# Shaping a nanobody against an SNF2 family helicase

An aspartate sat on a strand among small and hydrophobic residues, offering a negative charge in otherwise greasy surroundings. It belonged to the target, a superfamily II DNA/RNA helicase of the SNF2 family from Pseudomonadales, possibly represented here by one domain. The binder was a nanobody. All structures and outcomes below came from computation, and no affinity was measured.

Target sequence: MTVSAAESSSRNLLLRMKEGGFDFARIHAIDFYVVFPAQAPAQRAAQLFRGESLNTQVYLRANGSWYLQVSKVMHASHAEIDDFEHSLEALVLPFGGIADGWGVTQEPGTSCAESPGRF

Starting nanobody: QVQLVESGGGSVQAGGSLRLSCAASGNISSFYAMGWFRQGPGKEREGVASIRISSGGTYYTDSVKGRFTISQDNAKNTIYLQMNSLKPEDTAMYFCAGPFRPGDPELPGRYAFYWGRGTQVTVSS

Computed backbone of the complex, before any changes:
């Protein structure tokens, strides 16, 4: 069976989380990242993510890229993450946003929980 | 560094087709996603279509759904935008872009949004 590249990447991260002892039975704040060419469109796109389980931050990374972080309280399941990423990508594209992965900043065993590059 | 080079732009009559290409000088697997953007005369730049490189998942704005198709060829480090049923409103400079994340641990802080220089598409009525 051929696994899609996105499913493979998320499955690999989820597998590393499992090996690190991540508690999949609990809900967590999952952070989704979107890169924008400028601050203003990122701020406008941020207004689309309103809800009791959602939080947003817009910030400038050291490399000069503007990011929108959308944090959603949810289970760290492949299906739920994929579903939200699909919705996220469709919503941010008109504002010039492109998805840049997801991660979890949870303790303990969370050192392998982020999809962005090394730190 | 990575460079993105667009090609395939040109002039066509309404109802025509064009295929844009965006070749990357590096491995496109180092992009989480890539997209096509456009900027028409006197307008702000807007996203048109995007593709998540790892999954192949595609996303389109409403104005181009059903007419445009984004695709990738990882062996050629290239993404494409097939544009069918072109309208005068599609006239714009088209750019490819995306966040580049090199897998090399010796390149910290290189997560940047890279832009091509653009290719002009002109659709006459």
């Amino acid at each position: 069976m051929t696994v899609s590249a996105a499913e493979s990447s998320s499955r690999n991260l989820l597998l590393r989380m499992k090996e690190g002892g991540f508690d999949f039975a609990r809900i967590h704040a999952i952070d989704f990242y979107v890169v924008f060419p400028a601050q203003a469109p990122a701020q406008r796109a941020a207004q689309l993510f309103r809800g009791e389980s959602l939080n947003t931050q817009v910030y400038l990374r050291a490399n000069g890229s503007w990011y929108l972080q959308v944090s959603k309280v949810m289970h760290a399941s492949h299906a739920e993450i994929d579903d939200f990423e699909h919705s996220l990508e469709a919503l941010v594209l008109p504002f010039g946003g492109i998805a840049d992965g997801w991660g979890v900043t949870q303790e303990p065993g969370t050192s392998c929980a982020e999809s962005p590059g090394r730190f | 560094q990575v460079q993105l080079v667009e090609s395939g732009g040109g002039s066509v009559q309404a109802g025509g087709s064009l295929r844009l290409s965006c070749a990357a000088s590096g491995n496109i697997s180092s992009f989480y996603a890539m997209g096509w953007f456009r900027q028409g005369p006197g307008k702000e730049r807007e996203g048109v279509a995007s593709i998540r490189i790892s999954s192949g998942g595609t996303y389109y704005t409403d104005s181009v759904k059903g007419r445009f198709t984004i695709s990738q060829d990882n062996a050629k480090n290239t993404i494409y935008l097939q544009m069918n049923s072109l309208k005068p409103e599609d006239t714009a400079m088209y750019f490819c872009a995306g966040p580049f994340r090199p897998g090399d641990p010796e390149l910290p802080g290189r997560y940047a949004f890279y832009w091509g220089r653009g290719t002009q598409v002109t659709v006459s009525s």

Numbering ran sequentially along each chain, without an antibody scheme, and every replacement was in the binder.

That aspartate was the target's Asp100, initially paired with binder Arg101. Nearby lay the target's hydrophobic Val35 and Ile98 and a helix bearing Glu85 and Glu89. Each round was built on, and compared with, the best design so far.

## Round 1: phenylalanine in place of Arg101 and Tyr111

These two CDR3 replacements were predicted to diminish binding. Arg101 had formed a salt bridge and a hydrogen bond with target Asp100, neither possible for a phenyl ring. Tyr111 had bonded to target Asn63 and Ser65 through backbone, which phenylalanine retains. The lost charge was therefore the likelier cause, although the variant could not be placed reliably.

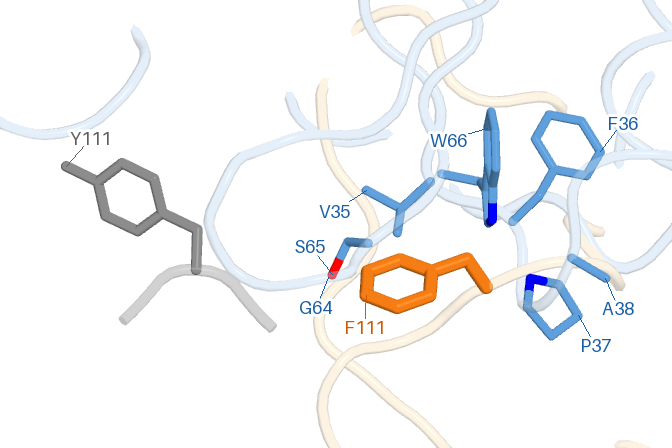
Phenylalanine in place of Tyr111, overlaid on the earlier pose near target Val35, Pro37 and Ser65, with the old side chain gray, the new orange and target residues blue. These views use one predicted model apiece and draw its polar contacts as dashes; a bond that most other predictions lack is treated as absent in the text.

## Round 2: glycine in place of Arg101, aspartate in place of Glu106

The modelled interaction got weaker, and its geometry became uncertain. Glu106 had made no lasting contact, so suspicion fell on glycine, which had no side chain to offer target Asp100.

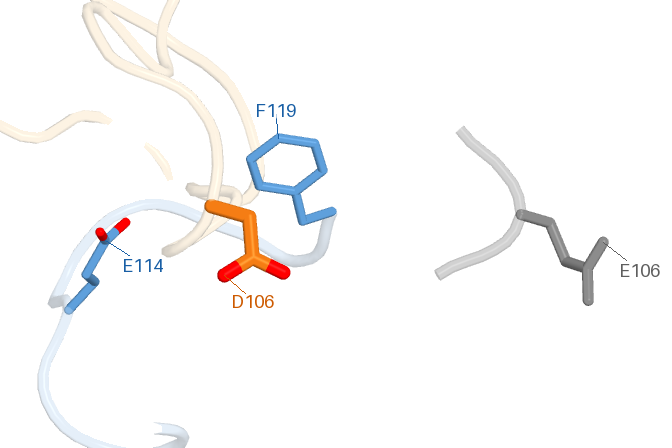
Aspartate in place of Glu106, overlaid on the earlier pose near target Glu114 and Phe119.

## Round 3: aspartate in place of Arg101, lysine in place of Arg110

By the model, this variant was less likely to bind. Arg110 had only grazed target Asn63, and lysine preserved its charge. Aspartate, however, would have faced target Asp100 with a like charge. Without a dependable pose, repulsion remained an inference.

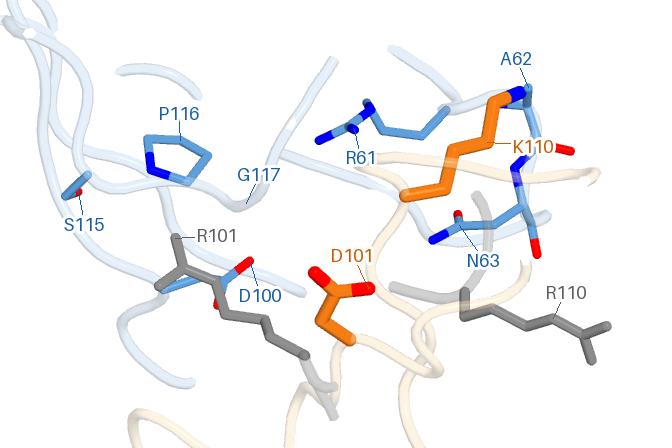
Aspartate in place of Arg101 and lysine in place of Arg110, overlaid on the earlier pose near target Arg61, Asn63 and Asp100.

## Round 4: tryptophan in place of Gly35, alanine in place of Arg52

The pair was computed to be unfavorable, and no clear binding position emerged. In CDR2, Arg52 had formed salt bridges with target Asp82, Glu85 and Glu89, which alanine could not maintain. Gly35, in CDR1, had brushed target Ile98, where tryptophan may have lacked room.

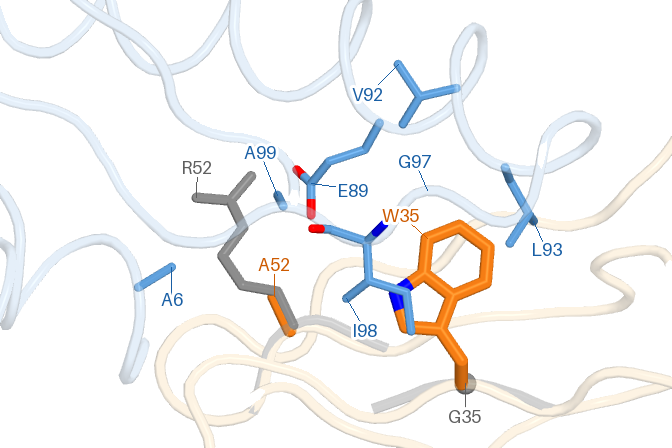
Tryptophan in place of Gly35 and alanine in place of Arg52, overlaid on the earlier pose near target Glu89, Leu93 and Ile98.

## Round 5: isoleucine in place of Ala33 and Tyr59

Together these were predicted to boost binding, and both were carried forward. In CDR1, Ala33 had scarcely reached target Ile98 and Ala99, whereas Ile33 packed against both and against Glu89. In CDR2, Ile59 gave up tyrosine's hydrogen bonds to target His86 and Glu89 but still rested on them and on Ala90.

The pose shifted, costing binder Arg52 its bridge to target Asp82 and its packing on Glu85. Better hydrophobic filling plausibly outweighed these losses, though neither isoleucine could be credited alone.

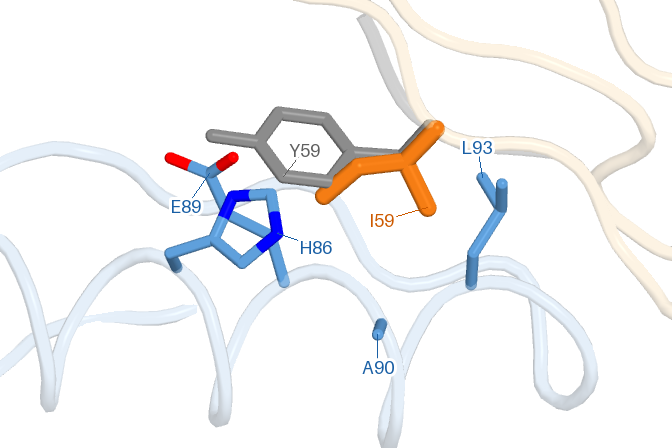
Isoleucine in place of Tyr59, beside target His86, Glu89, Ala90 and Leu93.

## Round 6: tyrosine in place of Ile59, serine in place of Pro99

The modelled interaction got much weaker, leaving no trustworthy pose. Ile59 had lain against the target helix, and CDR3's Pro99 against target Ile98 and Asp100. Serine may have loosened the loop and removed nonpolar surface, or the restored tyrosine may have fitted the shifted pose poorly.

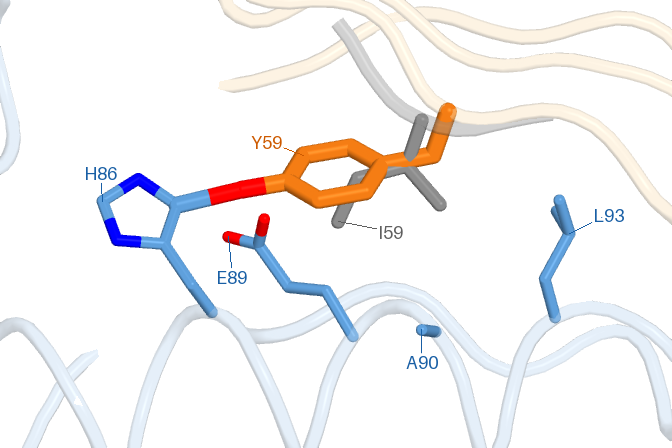
Tyrosine in place of Ile59, beside target His86, Glu89, Ala90 and Leu93.

## Round 7: valine in place of Tyr32, lysine in place of Ile33

These CDR1 replacements made binding less likely, by the model. Tyr32 had hydrogen-bonded to target Glu85 and covered Ala6 and Ala99 through Gly101, while valine held no stable contact. Lys33 gained salt bridges to target Glu85 and Glu89 but lost Ala99, and in the shifted pose binder Arg52 lost Glu89. The added charge seemed partly to displace an existing pairing.

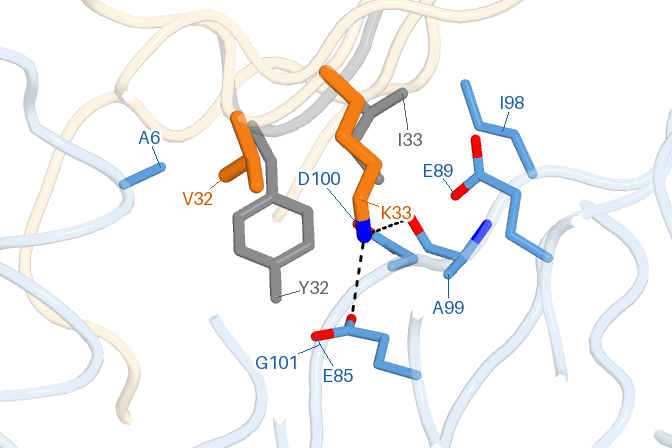
Valine in place of Tyr32 and lysine in place of Ile33, near target Glu85, Glu89, Ile98 and Ala99.

## Round 8: alanine in place of Pro99, leucine in place of Tyr111

This combination was computed to be unfavorable. Pro99 had packed against target Ile98 and Asp100, but alanine only skimmed Ile98. Leu111 met target Asp100, where tyrosine had met Phe119. Although binder Pro108 gained target Tyr33, binder Tyr32 and Ile33 both lost strand contacts, suggesting that proline had helped seat its neighbors.

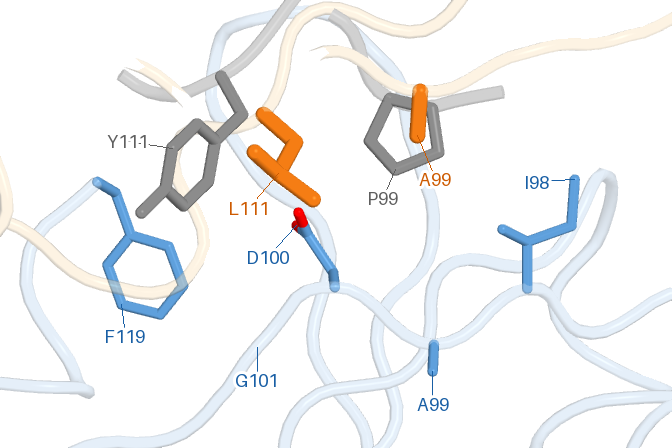
Alanine in place of Pro99 and leucine in place of Tyr111, near target Ile98, Asp100 and Phe119.

## Round 9: serine in place of Phe113

With this single CDR3 replacement the modelled interaction got stronger, and serine was kept. Phenylalanine had contacted target Val35 and Ile98. Serine retained only Val35, but the binder's framework Phe37 gained target Leu93. Removing bulk may have let the surrounding surfaces settle together.

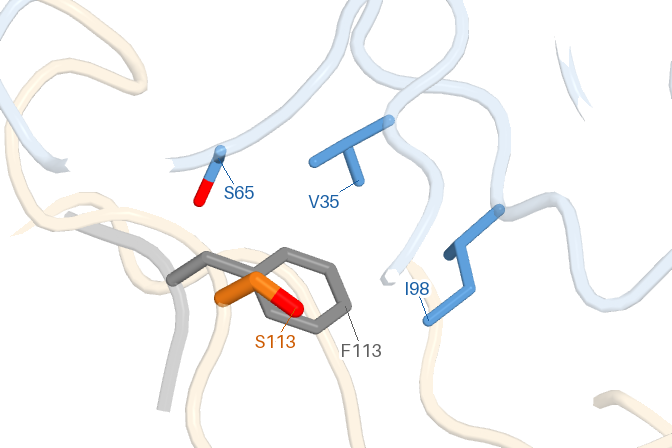
Serine in place of Phe113, beside target Val35, Ser65 and Ile98.

## Round 10: tyrosine in place of Phe31, asparagine in place of Tyr32

The pair was predicted to diminish binding sharply. Position 31 made no persistent contact with either ring. Asn32 lost tyrosine's hydrogen bond to target Glu85 and its packing on Ala99 through Gly101, probably for lack of reach. As the pose moved, binder Phe37 left target Leu93, while binder Tyr111 picked up target Val35 through Pro37.

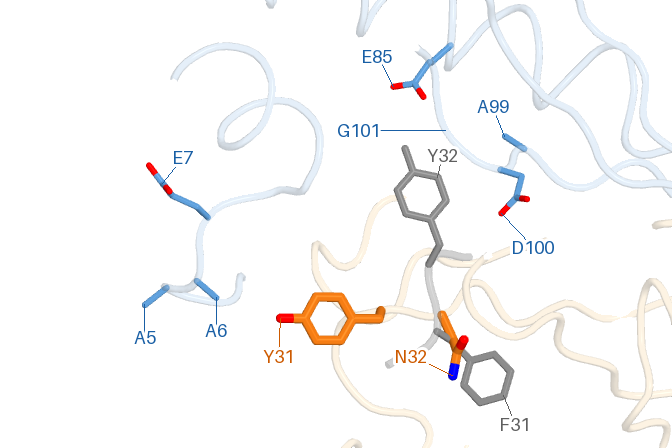
Tyrosine in place of Phe31 and asparagine in place of Tyr32, near target Ala6, Glu85 and Asp100.

## Round 11: histidine in place of Tyr32, lysine in place of Ser54

By the model, this variant was far less likely to bind. His32 made only glancing contacts with target Ser9, Glu85, Ala99 and Gly101. Lys54 gained a backbone hydrogen bond with target Ala5, where serine had brushed Glu7 and Ser8. The smaller histidine ring apparently could not both pack and hydrogen-bond as tyrosine had.

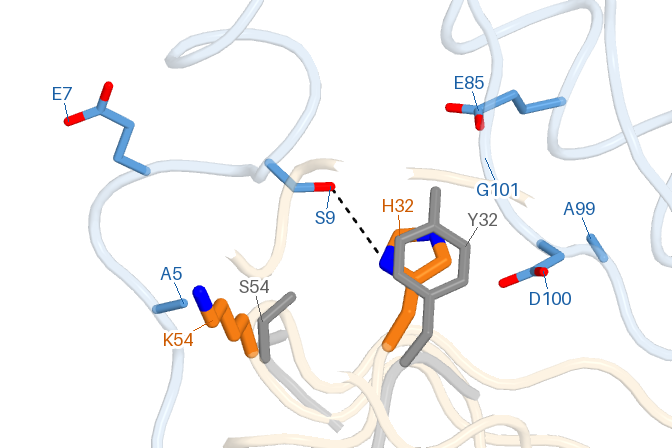
Histidine in place of Tyr32 and lysine in place of Ser54, near target Ala5, Glu85 and Ala99.

## Round 12: alanine in place of Arg52, leucine in place of Arg101

These were computed to be strongly unfavorable, and the binder's placement became unreliable. Arg52 had paired with target Glu85 and Glu89, and Arg101 with target Asp100. Nonpolar side chains presumably left both acidic patches without partners.

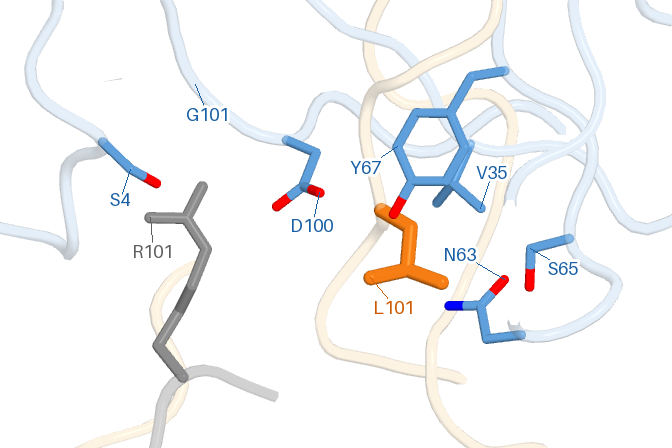
Leucine in place of Arg101, overlaid on the earlier pose near target Tyr67, Asp100 and Gly101.

## Round 13: leucine in place of Ile33, glycine in place of Arg110

The modelled interaction got weaker. Leu33 kept target Glu89 and Ala99 but lost Ile98, hinting that isoleucine's branching fitted better. Arg110 had lightly touched target Arg61 and Asn63, and glycine grazed only Arg61, though added flexibility could also have mattered.

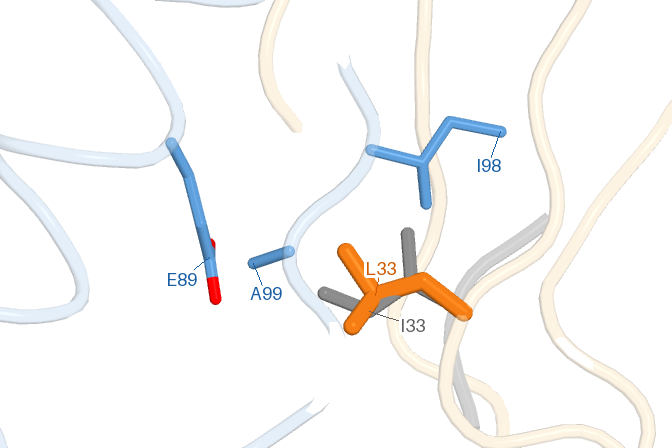
Leucine in place of Ile33, beside target Glu89, Ile98 and Ala99.

## Round 14: aspartate in place of Phe31, valine in place of Pro105

Binding was predicted to diminish greatly, with no convincing pose. Neither original residue had held a lasting target contact, so the contacts did not explain this result.

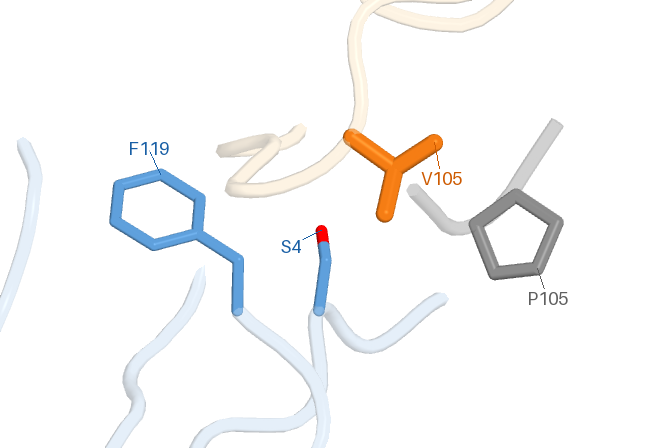
Valine in place of Pro105, overlaid on the earlier pose near target Ser4 and Phe119.

## Round 15: glycine in place of Pro105 and Ala112

These CDR3 replacements were computed to be favorable, and both were retained. Position 105 still had no stable target contact. Ala112 had just reached target Asn63, whereas Gly112 formed a backbone hydrogen bond to target Tyr67. Extra flexibility may have let the loop approach, but the two glycines were not tested separately.

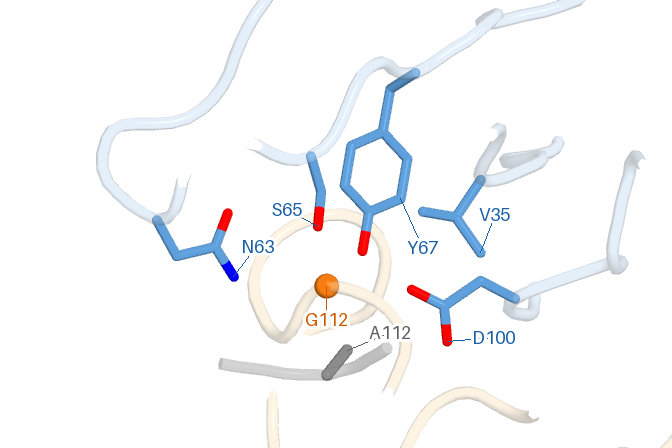
Glycine in place of Ala112, near target Asn63, Ser65 and Tyr67.

## The final design

Round 15 gave the best design overall, combining Ile33, Ile59, Gly105, Gly112 and Ser113. Its interface was modelled with confidence, and it was predicted to bind far better than the starting nanobody.

Final nanobody: QVQLVESGGGSVQAGGSLRLSCAASGNISSFYIMGWFRQGPGKEREGVASIRISSGGTIYTDSVKGRFTISQDNAKNTIYLQMNSLKPEDTAMYFCAGPFRPGDGELPGRYGSYWGRGTQVTVSS

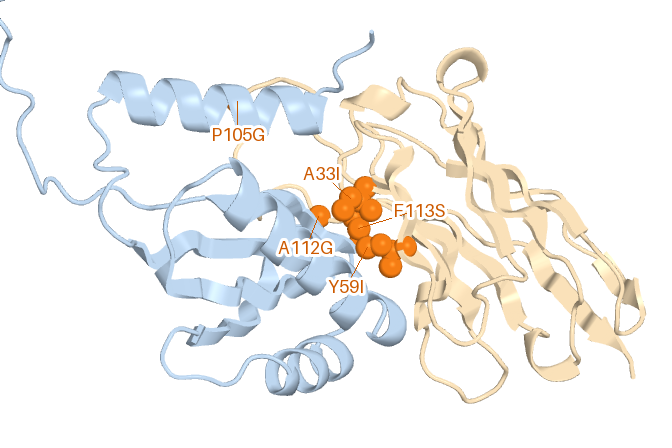
The whole final complex, with the target pale blue, the binder pale orange and side chains that differ from the start as orange spheres.

## What this target wanted from a binder

The predictions favored positive charge at two binder positions, with Arg52 facing target Glu85 and Glu89 and Arg101 facing target Asp100. Binder Tyr32 supplied a long ring with a hydroxyl, linking target Glu85 to the strand.

Around these, they favored close nonpolar packing: binder Ile33, Phe37 and Pro99 around target Ile98, and binder Ile59 on the helix. Small residues suited binder positions 112 and 113, where the CDR3 backbone hydrogen-bonded to target Tyr67 and Ser65.

The changes to avoid were removing either key arginine, shrinking Tyr32, replacing Pro99, and putting lysine or leucine at position 33. Each was tried only alongside another replacement, so the warnings that recurred across rounds were the firmest.